# Side-chain preferences of a nanobody designed against a COQ10 START domain protein

The target is a coenzyme Q-binding protein COQ10 START domain-containing protein from Herpotrichiellaceae: MPSVYTSLRLPAPPQQIWDILTDFEHYSEWNPVIQSISGEQCTNGRLHLQMKNPRTSKVRKSDPIIKNWSPVCHLHWRARPFDLPGLFTEYHHFILQPSADGMSTDFEHFELFSGIFAYLIKYIRKITYSDREDAFNAMNDALKKRAGHPRK

The starting binder is a 125-residue nanobody, numbered sequentially: DVQLVESGGGSVQAGGSLRLSCAASGKIGDLIIMGWFRQAPGKEREGVAAGTTFGDRTYYADSVKGRFTVSLDNAENTVYLQMNSLKPEDTALYYCAALVNFPDPGNYFRNYDYWGQGTQVTVSS

Folding the sequences together gives this model.
Amino acid sequence: MPSVYTSLRLPAPPQQIWDILTDFEHYSEWNPVIQSISGEQCTNGRLHLQMKNPRTSKVRKSDPIIKNWSPVCHLHWRARPFDLPGLFTEYHHFILQPSADGMSTDFEHFELFSGIFAYLIKYIRKITYSDREDAFNAMNDALKKRAGHPRK
Amino acid sequence: DVQLVESGGGSVQAGGSLRLSCAASGKIGDLIIMGWFRQAPGKEREGVAAGTTFGDRTYYADSVKGRFTVSLDNAENTVYLQMNSLKPEDTALYYCAALVNFPDPGNYFRNYDYWGQGTQVTVSS
Repeated sequence: MPSVYTSLRLPAPPQQIWDILTDFEHYSEWNPVIQSISGEQCTNGRLHLQMKNPRTSKVRKSDPIIKNWSPVCHLHWRARPFDLPGLFTEYHHFILQPSADGMSTDFEHFELFSGIFAYLIKYIRKITYSDREDAFNAMNDALKKRAGHPRK
Repeated sequence: DVQLVESGGGSVQAGGSLRLSCAASGKIGDLIIMGWFRQAPGKEREGVAAGTTFGDRTYYADSVKGRFTVSLDNAENTVYLQMNSLKPEDTALYYCAALVNFPDPGNYFRNYDYWGQGTQVTVSS
């Protein structure tokens, strides 16, 4: 399956990272890609996202379904941008693992793609998947910055 | 939503090698760990080896460290178990399993969500 994979050490314990990721009301304060997010915070909950491409500034809407809501550990959702089964499915993952001292988080942030378009865009994947990687790096840098200045 | 199919089991003499394969199909984008379990007659099922579907993290039972290697082929959506220096006590029914939740540290062999039907490995003296 085609994928975009990022990982980094975040300067806060997993609970603080989880609190930032699940504080949907304040996403616009820190997240340069996810401009807004709302919905049900549970497995099989429906989300509503507005996402900005950091390279082109184009905004798209997405209505993913949460497939794994594991507090302080794993957030996973599936999205179908074209609303048709088999065309293009996105499997988005955030994984939080405590460092040995418990003061930091080893953060995995990745996405897998399936469906006919996932393979057909191989010709253009330099642009499309590179834009997704840039978006993930932008989100990760912003999350790292927000985590470095924790507040209640 | 996920199907797992094992192959590569069989009979081998002690000191020999076998390679097990597990092909995954369905909504495999949900999976974060794939692994191998075994159950000998009259014993409880135990974890053998596991690997993440992302990155290069692997986990092994102490009894197989240095002898067994788990690997993942993302292009073929297949997990392998290379078993070297086989012993009679490795005789068991071997299961492929997959996990959608990342486990607590130290618990990499608990609460797997999807299971294959198993493949028999028999190691004779």

The site lies mainly on the target's strands, where aromatic and aliphatic residues (Y5, Y91, I95, F110) mix with polar and charged ones (N68, H74, R78, E108). All three binder CDRs engage it, with salt bridges from binder D30 and R57 to target R78 and E108, respectively. All structures and outcomes here are computed, not measured. Each variant is compared with its parent, the best design so far.

## 1. Position 29

The first substitution is G to P at position 29 in CDR1, where the backbone hydrogen-bonds to target H93. The variant ranks far lower and has no reliable pose. Proline lacks an amide hydrogen and constrains the backbone, which may disrupt that bond.

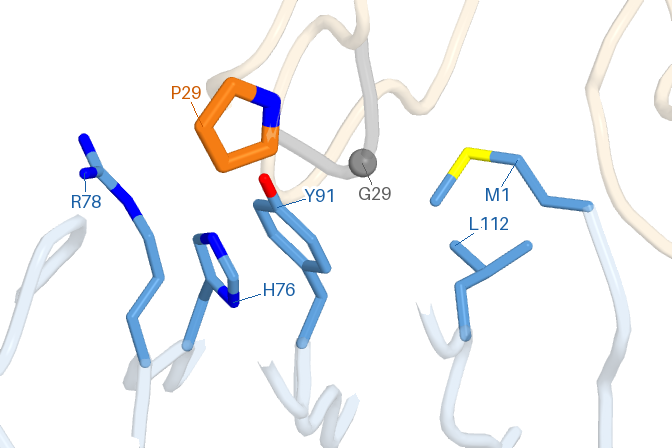
G to P at position 29 on the parent's pose, with the old residue gray, the new orange, and target M1, H76, R78, Y91 and L112 blue. In every panel, a dashed line is a polar contact in that particular model; the discussion ignores those that don't recur across predictions.

## 2. Positions 54 and 105

F to L at position 54 accompanies P to A at position 105. In CDR2, F54 rests against target Y5, I95, E108 and F110, while P105 in CDR3 grazes target P98. Predicted affinity is much lower, and placement is uncertain. Losing the aromatic ring is a plausible cause, though neither substitution is tested alone.

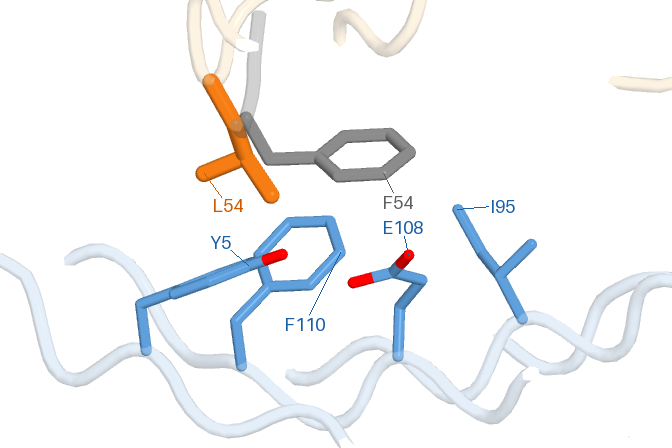
F to L at position 54 on the parent's pose, with target Y5, I95, E108 and F110.

## 3. Positions 29 and 55

This variant pairs G to I at position 29 with G to M at position 55. The first glycine bonds to target H93, and the second brushes target Y5. It is predicted to bind far worse, without a dependable pose. Isoleucine's branching near the backbone may strain CDR1, but the methionine could also contribute.

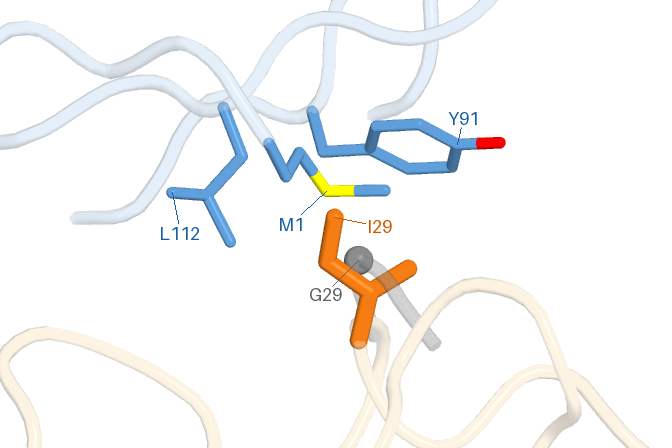
G to I at position 29, with target M1, Y91 and L112.

## 4. Positions 29 and 105

G to S at position 29 and P to R at position 105 alter the residues that bond to target H93 and skim target P98. The pair ranks far lower. No convincing complex emerges, and the two effects cannot be separated.

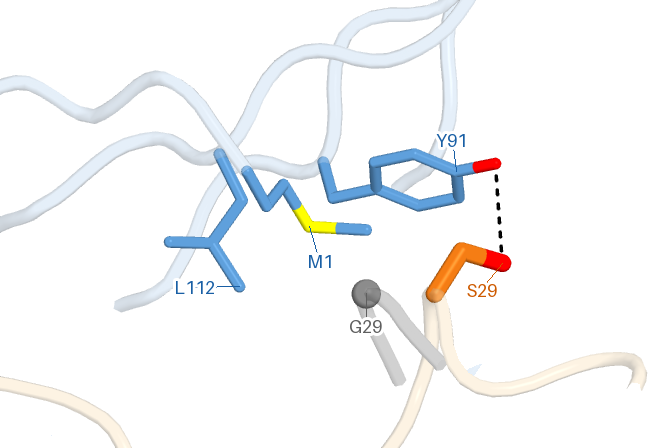
G to S at position 29, with target M1, Y91 and L112.

## 5. Position 32

I to L at position 32 changes a CDR1 side chain lying against target H74 and I95. The variant is expected to be a much weaker binder and cannot be placed reliably. Since size and hydrophobicity are preserved, shape probably matters here.

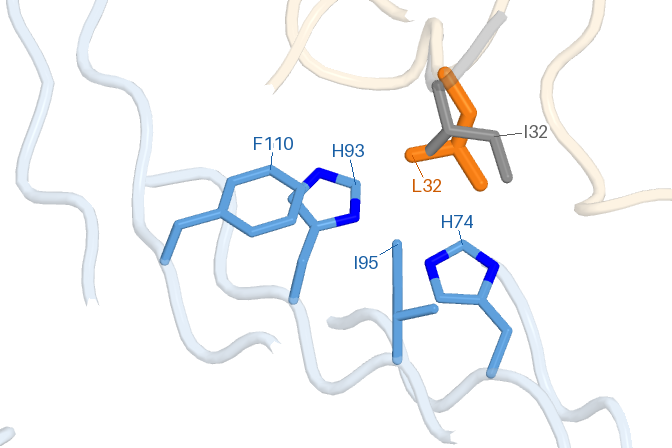
I to L at position 32, with target H74, H93, I95 and F110.

## 6. Position 55

G to F at position 55 adds a ring where glycine just reaches target Y5. Predicted affinity is far lower, with no settled pose. A rigid, bulky group may fit poorly at this point in CDR2.

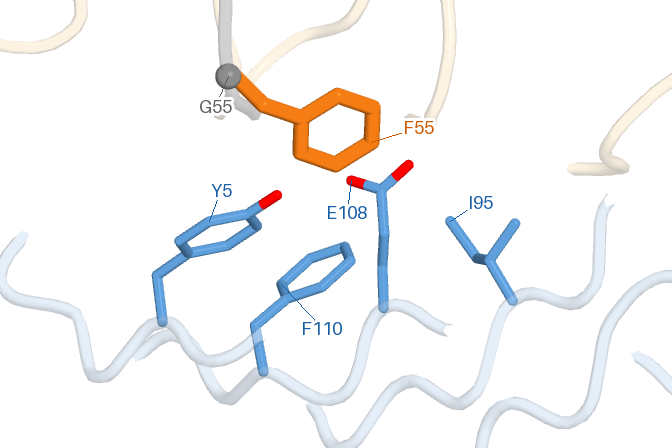
G to F at position 55, with target Y5, I95, E108 and F110.

## 7. Position 100

V to R at position 100 affects a CDR3 residue whose backbone hydrogen-bonds to target N68 and H74. This variant ranks much lower, and its pose is unresolved. A long, positive side chain may be unwelcome near target K67.

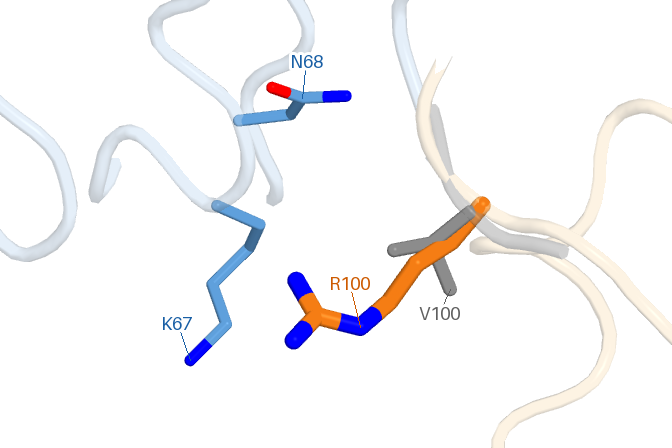
V to R at position 100, with target K67 and N68.

## 8. Position 100

V to T at position 100 introduces a hydroxyl beside the same backbone bonds to target N68 and H74. Predicted affinity is essentially unchanged, and the parent stays. Only the N68 bond remains, but threonine's valine-like shape probably preserves the loop.

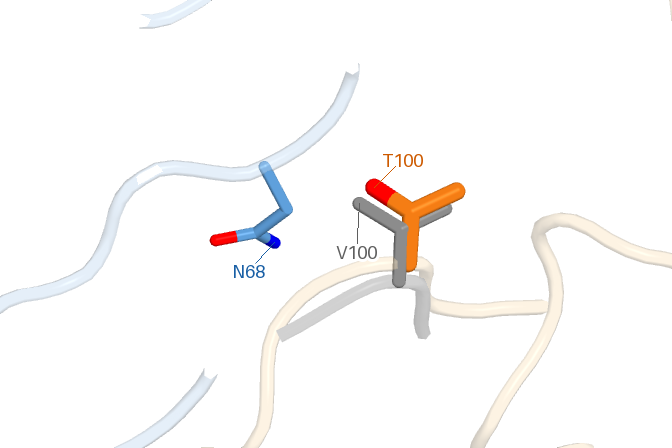
V to T at position 100, with target N68.

## 9. Position 32

G replaces a side chain that contacts target H74 and I95 in the substitution I to G at position 32. The variant is predicted to bind much worse and finds no clear pose. Lost packing and a looser loop are both plausible reasons.

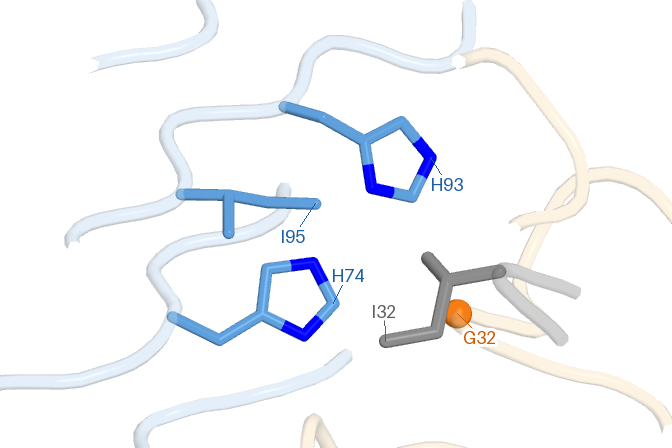
I to G at position 32, with target H74, H93 and I95.

## 10. Position 32

I to Y at position 32 places an aromatic ring where isoleucine meets target H74 and I95. It ranks far lower, with no trustworthy placement. The space apparently suits isoleucine's compact shape better than a large, flat ring.

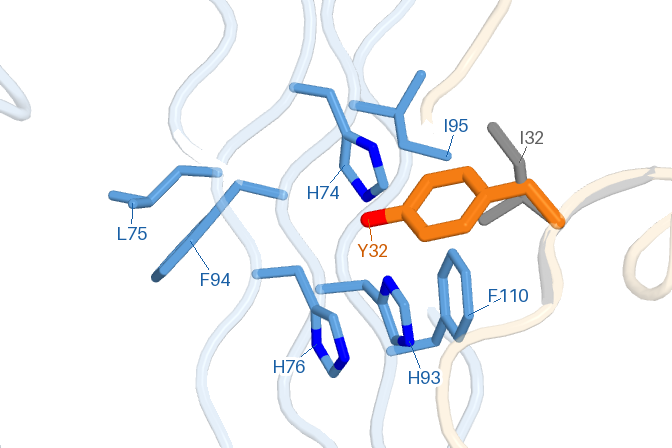
I to Y at position 32 on the parent's pose, with target residues including H74, H93 and I95.

## 11. Position 29

G to N at position 29 adds an amide side chain to the backbone partner of target H93. Predicted affinity is much lower, and the complex is poorly defined. A short polar group may be ill suited to the neighboring target Y91 and L112.

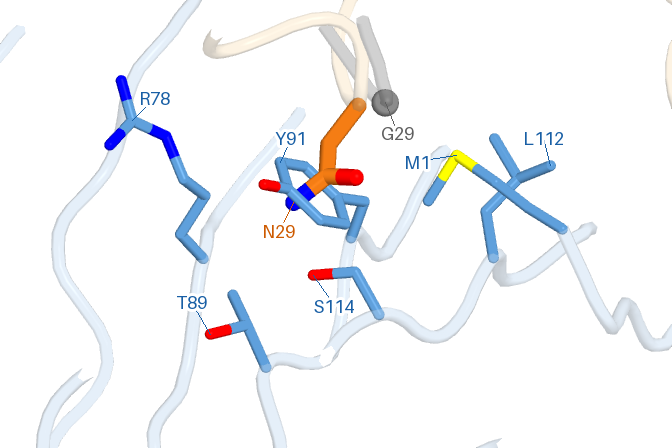
G to N at position 29 on the parent's pose, with target residues including Y91, L112 and S114.

## 12. Positions 32 and 54

I to H at position 32 joins F to L at position 54. Both original residues contact target I95, with I32 also meeting target H74 and F54 meeting target Y5, E108 and F110. A far weaker binder is expected, and no pose is convincing. Either substitution could disturb this shared packing.

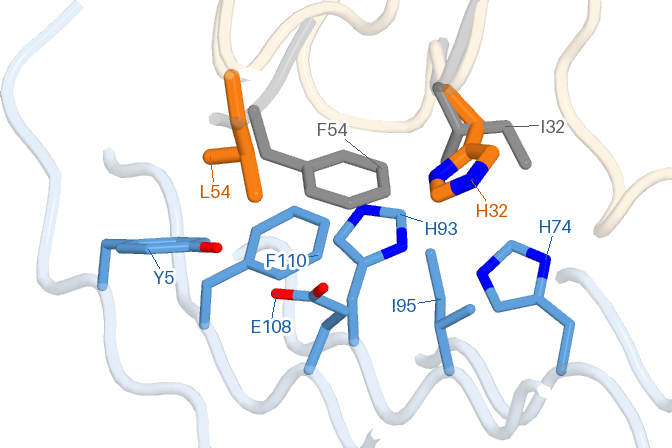
I to H at position 32 and F to L at position 54 on the parent's pose, with target residues including Y5, H74, I95 and F110.

## 13. Position 100

V to I at position 100 enlarges the residue whose backbone bonds to target N68 and H74. The variant ranks about level with the parent and is not kept. As with threonine, only the N68 bond persists, and a small β-branched side chain seems sufficient.

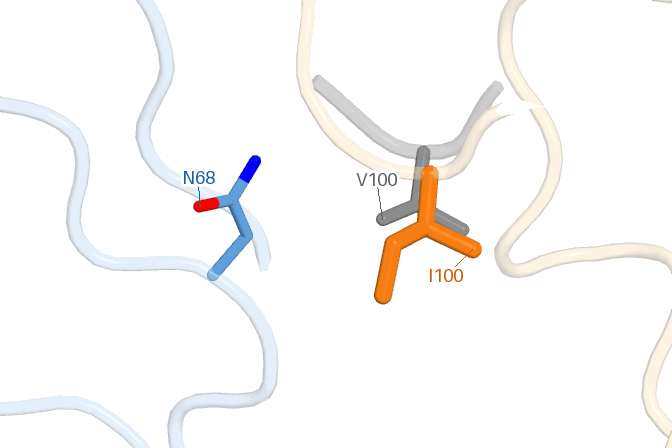
V to I at position 100, with target N68.

## 14. Positions 54 and 105

F to V at position 54 comes with P to F at position 105. The old phenylalanine contacts target Y5, I95, E108 and F110, and the proline grazes target P98. The variant is predicted to bind worse. The pose shifts: binder V54 meets target L120, binder F105 finds no lasting partner, and binder V100 loses its bond to target N68. Valine may be too small to hold the original arrangement, although either substitution could be responsible.

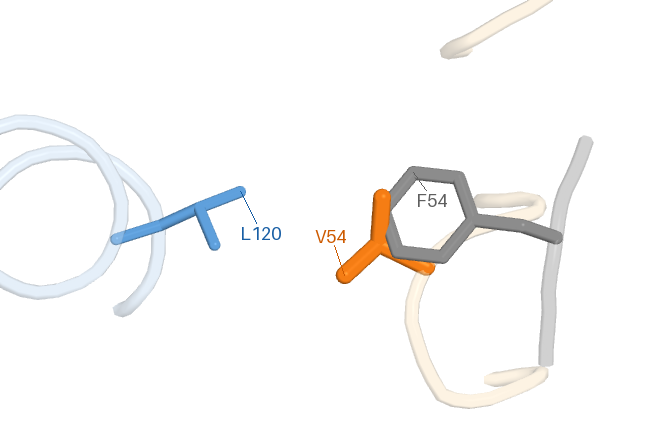
F to V at position 54, with target L120 and the parent laid onto the new pose.

## 15. Positions 29 and 55

G to M at position 29 and G to R at position 55 replace the glycines that bond to target H93 and brush target Y5. The variant ranks higher and succeeds the starting design as the parent.

Binder M29 keeps the backbone bond and lies against target Y91, L112 and S114, while binder R55 rests on target Y5. Elsewhere, binder K27 gains contact with target Y91 and loses its close like-charge pairing with target R78. Binder D30 reaches target K67, binder R57 moves its hydrogen bond from target Q97 to Y5, and binder I28 leaves target M1.

Both new side chains are long and flexible, which may let them reach target surface without distorting their loops, unlike the rigid, β-branched or short polar residues tried earlier. Neither substitution can be credited alone.

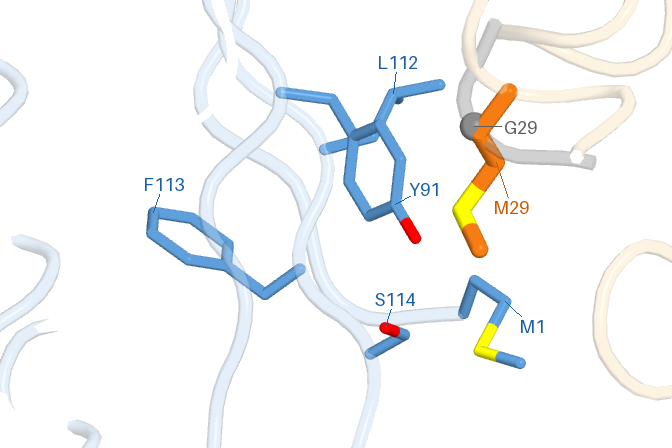
G to M at position 29, with target M1, Y91, L112, F113 and S114.

## 16. Positions 54 and 101

F to I at position 54 is combined with N to I at position 101. In the new parent, F54 contacts target Y5, F110 and L112, and N101 hydrogen-bonds to target S70. Predicted affinity is far lower, with no reliable pose. Losing the ring, the polar amide or both may explain this.

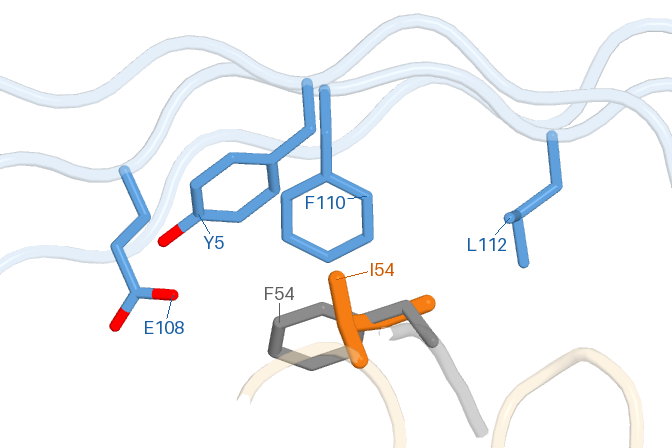
F to I at position 54, with target Y5, E108, F110 and L112.

## 17. Position 31

L to Q at position 31 alters a CDR1 residue in marginal contact with target H93. The variant ranks much lower and lacks a clear pose. Interface contacts do not explain this, though leucine may support the loop internally.

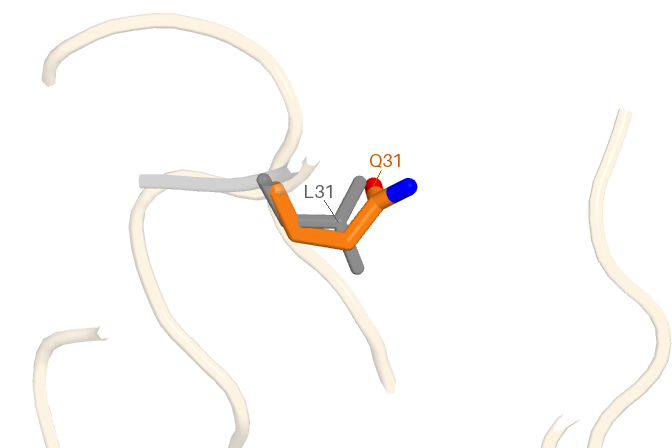
L to Q at position 31, with no target residue close enough to draw.

## 18. Position 102

F to L at position 102 changes a CDR3 residue resting against target Q97. The variant is expected to be a much stronger binder, and the substitution is kept. Leucine contacts both target I95 and Q97. Binder M29 additionally reaches target F113 and binder N101 bonds to target H74, while binder K27 no longer rests on target R78. The smaller side chain may let the whole interface settle more closely.

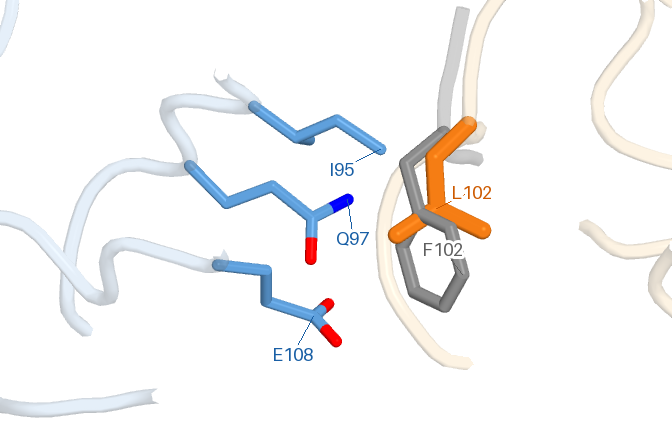
F to L at position 102, with target I95, Q97 and E108.

## The final design and what the predictions favor

The best design overall is variant 18: DVQLVESGGGSVQAGGSLRLSCAASGKIMDLIIMGWFRQAPGKEREGVAAGTTFRDRTYYADSVKGRFTVSLDNAENTVYLQMNSLKPEDTALYYCAALVNLPDPGNYFRNYDYWGQGTQVTVSS

It carries G to M at position 29, G to R at position 55 and F to L at position 102. It ranks far higher than the starting design, and its interface is predicted with confidence.

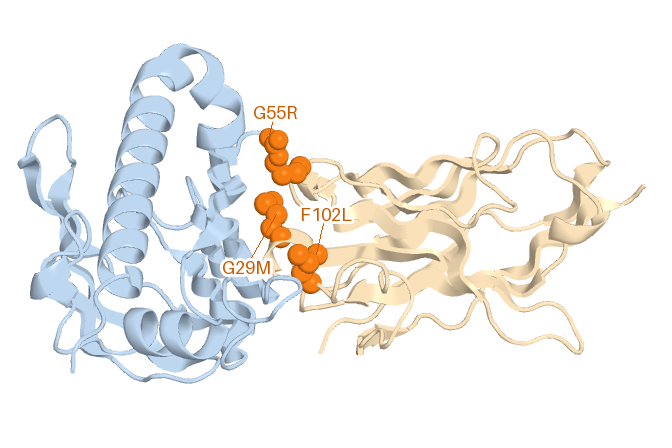
The final complex, with the target pale blue, the binder pale orange and the substituted side chains as orange spheres.

The predictions favor closely fitted hydrophobic packing across the target's strands: isoleucine at binder position 32 against target H74 and I95, leucine at 102 against target I95 and Q97, and probably phenylalanine at 54 against target Y5 and F110. They also favor, as a pair, flexible methionine at 29 over target Y91 and L112 and arginine at 55 beside target Y5.

Around this packing, position 100 accepts small β-branched residues that keep the backbone bond to target N68. The best design also retains the salt bridges of binder D30 and R57 and the hydrogen bonds of binder N101, although none is tested alone.

The predictions disfavor proline or asparagine at 29, glutamine at 31, phenylalanine at 55, arginine at 100, and every variant that replaces binder I32 or F54, even with another hydrophobic residue.